Designing a minibinder against a Clostridium perfringens DUF2513 protein

The target is a DUF2513 domain-containing protein from Clostridium perfringens, possibly just one domain of it.

Target sequence: MRLNLEIIRSIMLSVEENLSINELGNIDPLFPDDIVEYPELKTYPKNEVIFYIKKLIEFNLLVKGKKYINSDCPTVIGITEKGYIFIDKINSNDKWSKFKSYLKKAGTFTFETFIQVAISSMINS

Starting binder sequence: LIPELRRQIAGYKRELGQLRQQIDAQPDPDGPRGQALVAEFRKVSREMQAVQRELKPAEAAERAANQ

Every structure and binding effect below is a computed prediction, and nothing has been measured.

1. Let's talk about K13Y, in the binder's first helix. The starting design has no reliable placement on the target, so K13 has no known partners. The change is predicted to hurt binding. The variant cannot be placed with confidence either, leaving no contacts to explain why. The starting design remains the running best.

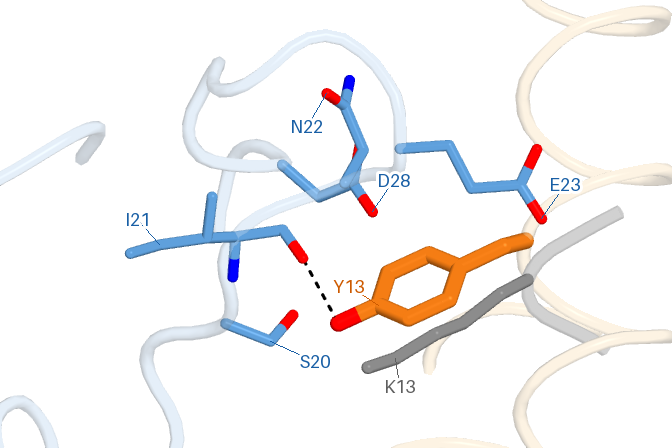
K13Y near target S20, I21, N22, E23 and D28, with the old side chain gray, the new one orange and target residues blue. Dashes in these pictures mark polar contacts in a single prediction; the text counts only contacts that most of the models share.

2. R20M is also in the first helix, where the arginine likewise has no trustworthy contacts. Predicted affinity improves. The binder now settles into a defined position, with M20 against target P29. A flexible, nonpolar methionine probably suits the proline ring better than a charged arginine does. R20M joins the running best.

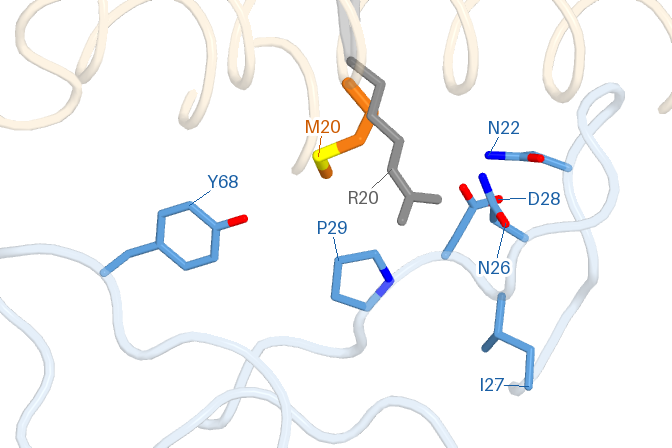
R20M with target N22, N26, I27, D28, P29 and Y68.

3. M48K replaces a second-helix methionine that grazes target S20. Following this change, the binder is expected to bind about as strongly as before. K48 hydrogen-bonds to S20, while binder R42 meets target D34 and binder R53 forms a salt bridge with target E40. Exposed polar contacts compete with water, which may be why they add so little. M48 stays.

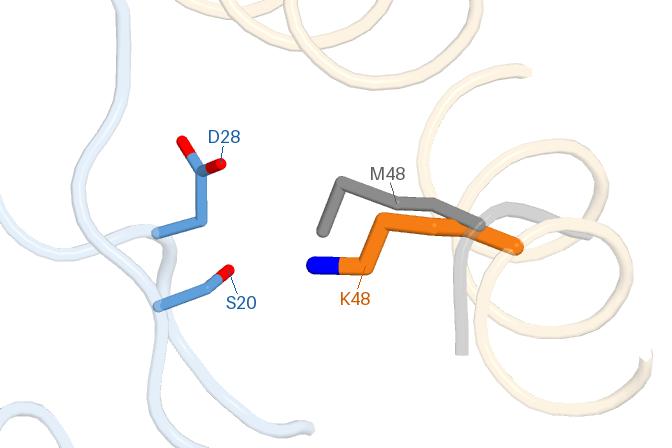
M48K with target S20 and D28.

4. S45Q lengthens a second-helix serine that has no lasting contact with the target. For predicted binding, the change is highly beneficial. Q45 hydrogen-bonds to the backbone of target P29, apparently bridging a gap too wide for serine. The gain comes even though binder L16 leaves target D28 and binder K56 loses a hydrogen bond to the backbone of target E17. S45Q is carried forward.

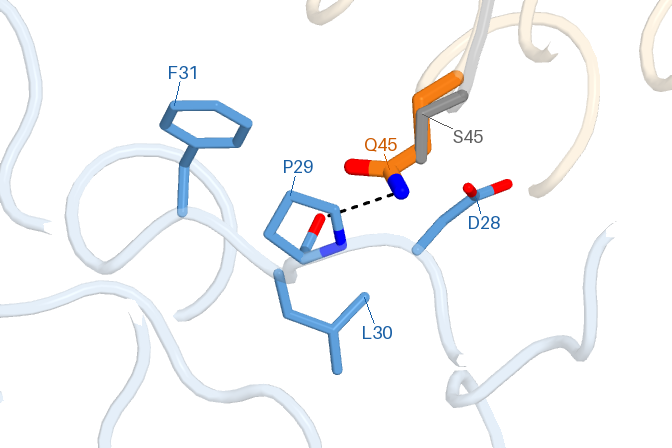
S45Q with target D28, P29, L30 and F31.

5. L1S changes the binder's first residue, a loop leucine with no steady target partner. The modelled outcome is an improvement in binding. Serine finds no partner either, and binder K56 stops resting against target E17. The contacts don't explain the gain, though a polar residue may suit an exposed chain end. L1S enters the running best.

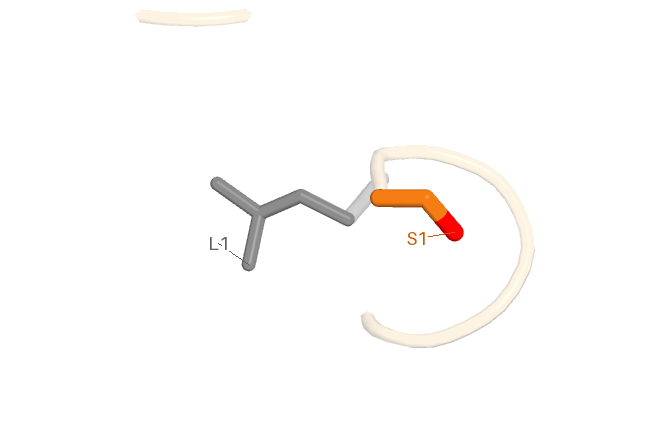
L1S, with no target residue close enough to draw.

6. Next is K56H, in the second helix. In the running best, this lysine again hydrogen-bonds to the backbone of target E17. The swap makes no real difference to predicted binding. The shorter histidine only brushes E17, suggesting that this on-and-off hydrogen bond contributes little. K56 stays.

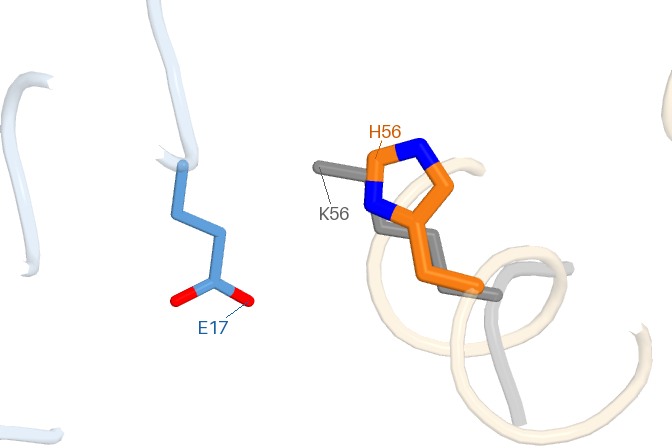
K56H with target E17.

7. R42E reverses the charge of a second-helix arginine that lies against target F31 and forms a salt bridge with target D34. Predicted affinity is severely compromised. The binder no longer has a dependable position on the target. Glutamate would likely be repelled by D34 and its neighbor D33, and it offers less surface to F31. R42 is kept.

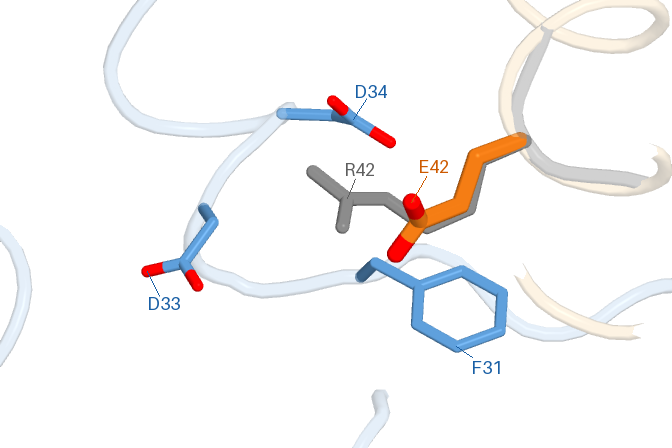
R42E laid onto the earlier design's pose, with target F31, D33 and D34.

8. I23F enlarges a first-helix isoleucine that lightly contacts target Y68. With this change, the binder is predicted to bind more weakly. F23 presses against target K66 and Y68, and binder K56 rests on target E17 again. These added contacts don't account for the loss, but the rigid ring may be too bulky here. I23 remains.

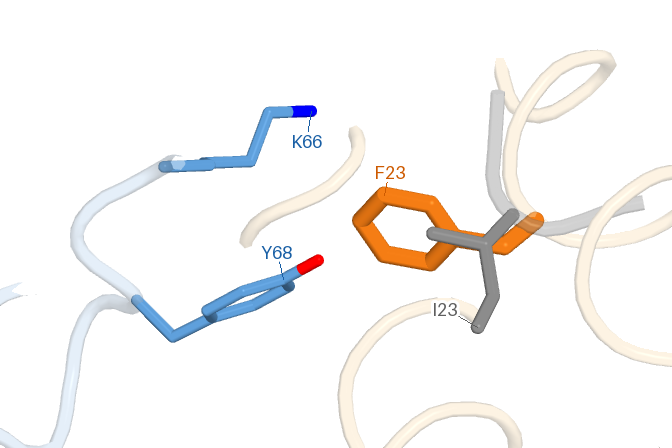
I23F with target K66 and Y68.

9. Q45I replaces the second-helix glutamine that hydrogen-bonds to the backbone of target P29. For computed binding, this is very harmful. The variant cannot be confidently positioned. Isoleucine cannot make the hydrogen bond, and since serine at least allowed a defined complex, its branched, nonpolar bulk may also crowd the target's loop. Q45 stays.

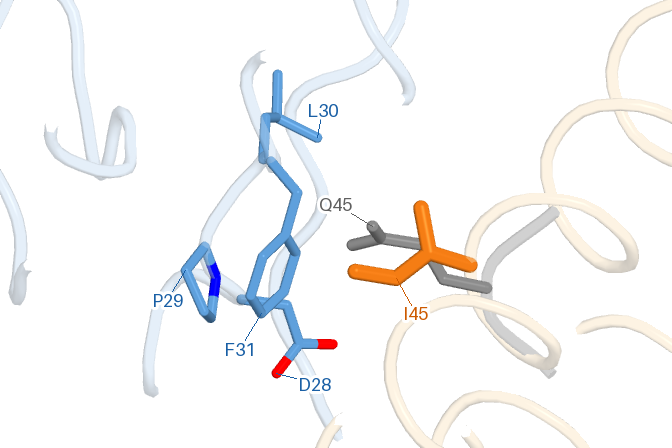
Q45I laid onto the earlier design's pose, with target D28, P29, L30 and F31.

10. Q49N shortens a second-helix glutamine that sits against target N18 and Y38 and hydrogen-bonds to the tyrosine. The predicted outcome is a loss of binding strength. N49 only skims both residues, and the hydrogen bond is gone. Asparagine has the same amide on a side chain one carbon shorter, so reach seems to be what matters. Q49 is retained.

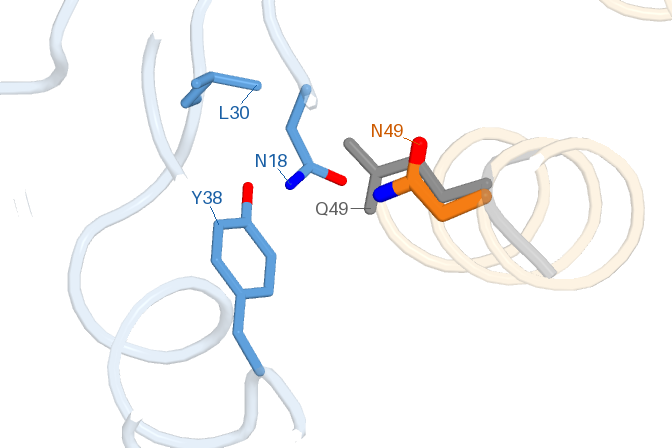
Q49N with target N18, L30 and Y38.

11. Consider A64E, near the end of the second helix, where alanine has no stable target contact. Predicted binding hardly changes. Glutamate makes no such contact either, although binder K56 settles against target E17. The new charge is probably too far from the interface to matter. A64 stays.

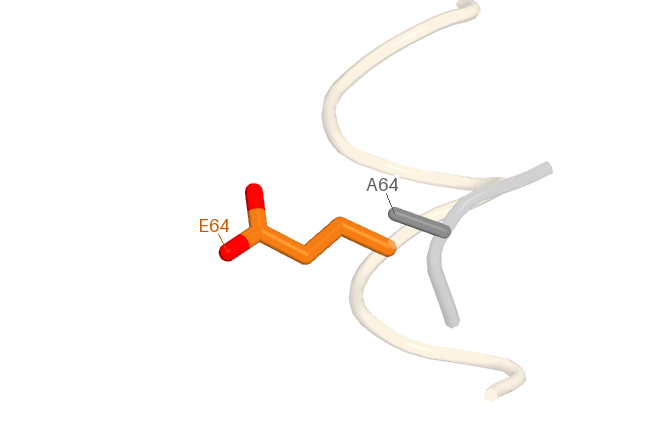
A64E, with no target residue close enough to draw.

12. I23V trims the first-helix isoleucine that grazes target Y68. Expected affinity is essentially unaltered. Valine keeps the same light touch. Together with step 8, this suggests that the position accepts a modest aliphatic side chain more readily than a large ring. The running best keeps I23.

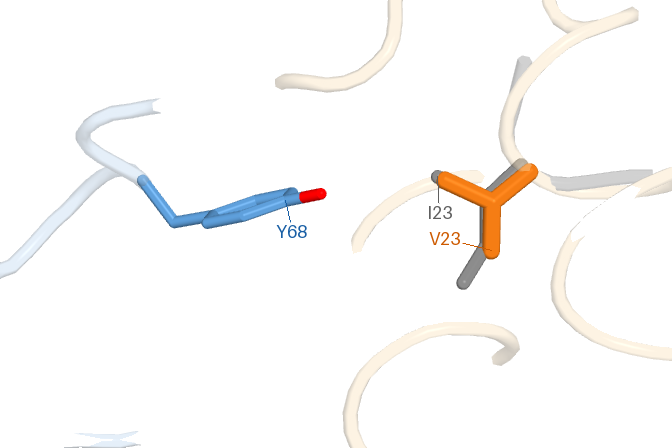
I23V with target Y68.

13. P29A changes the binder's own P29, a proline in the loop between its helices that brushes target K66. Afterwards, the binder is modelled to bind about as strongly as before. Alanine loses that contact. Binder D30 trades its packing against target I69 for a hydrogen bond to that residue's backbone, and binder V38 now touches I69. These small shifts may cancel out. The proline stays.

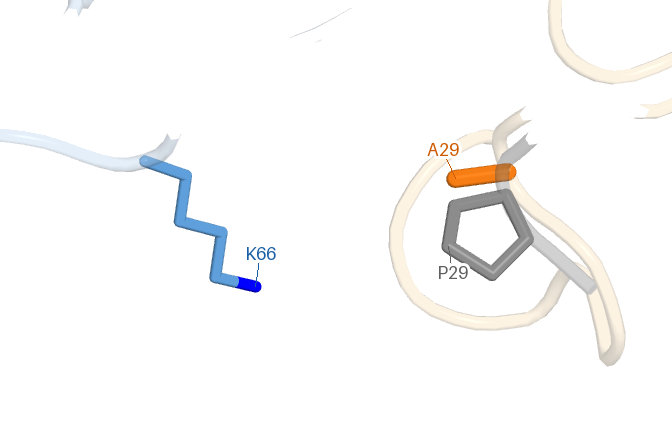
Binder P29A with target K66.

14. D30E lengthens the binder's loop aspartate that rests on target I69. For predicted binding, this is inconsequential. Glutamate rests on I69 too, with the same charge, so the loop seems to have room for either length. D30 is kept.

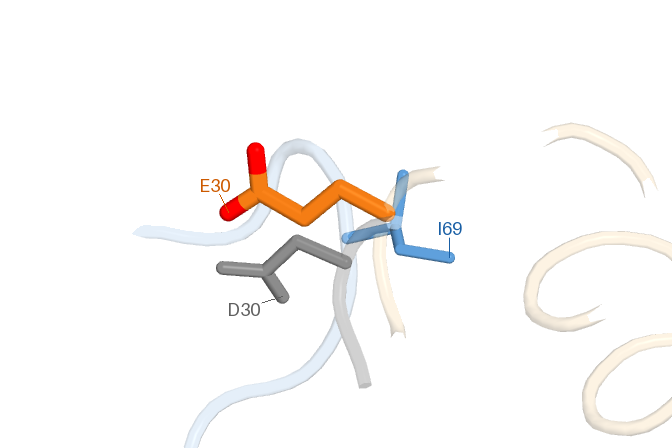
D30E with target I69.

15. G11E replaces a first-helix glycine with no persistent target contact. The computed outcome is no appreciable change in binding. E11 also stays clear of the target. Glutamate generally favors a helix more than glycine does, but no benefit shows here. G11 remains.

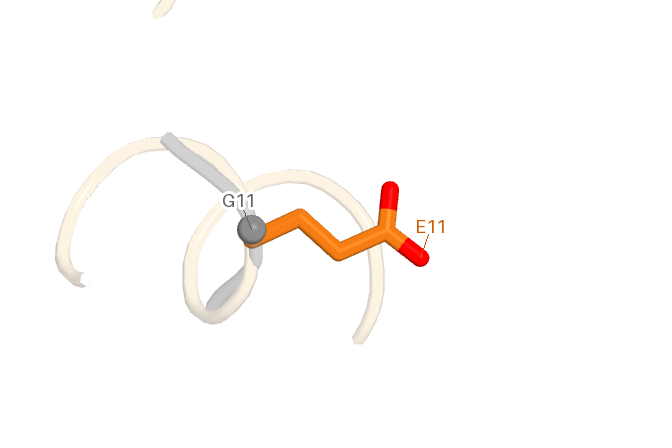
G11E, with no target residue close enough to draw.

16. Now take A10L, at a first-helix alanine that has no regular target partner. It leaves predicted binding about the same. Leucine gains no partner, so its extra nonpolar surface presumably goes unused. A10 stays.

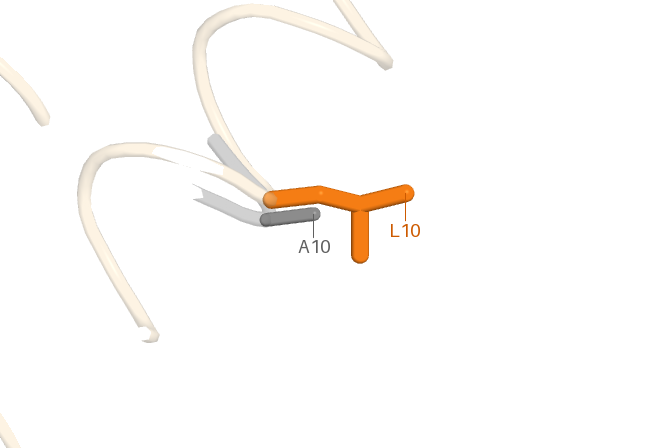
A10L, with no target residue close enough to draw.

The best design overall comes from step 5 and carries R20M, S45Q and L1S. It is predicted to bind far better than the starting design, with a confidently modelled interface.

Final binder sequence: SIPELRRQIAGYKRELGQLMQQIDAQPDPDGPRGQALVAEFRKVQREMQAVQRELKPAEAAERAANQ

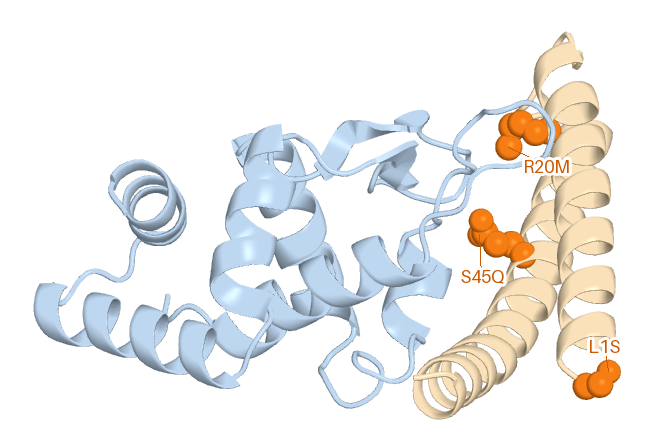
The final complex, with the target pale blue, the binder pale orange and side chains that differ from the start as orange spheres.

So what does this target want? The predictions favor a binder that covers the target's loop from D28 to F31 and meets the acidic D34 beside it. That means a nonpolar side chain such as methionine at binder position 20 against target P29, a glutamine at 45 to reach that proline's backbone, and an arginine at 42 for target F31 and D34. At binder position 49, they favor glutamine's full reach to target N18 and Y38.

Other modelled contacts were never tested by a change. Binder V38 and F41 cover target F31, and binder R14 and R46 form salt bridges with target E23 and D34, respectively. Binder Q21, Q35 and R53 lie against target L24, I69 and P39, in that order.

Serine is favored over leucine at binder position 1 for unclear reasons, while positions 10, 11, 29, 30, 48, 56 and 64 tolerate the changes tried. The predictions argue against a negative charge at binder position 42, a short or branched nonpolar residue at 45, a shorter amide at 49 and a bulky ring at 23. Tyrosine at 13 is also disfavored, though it was tried only before the binder had a settled position.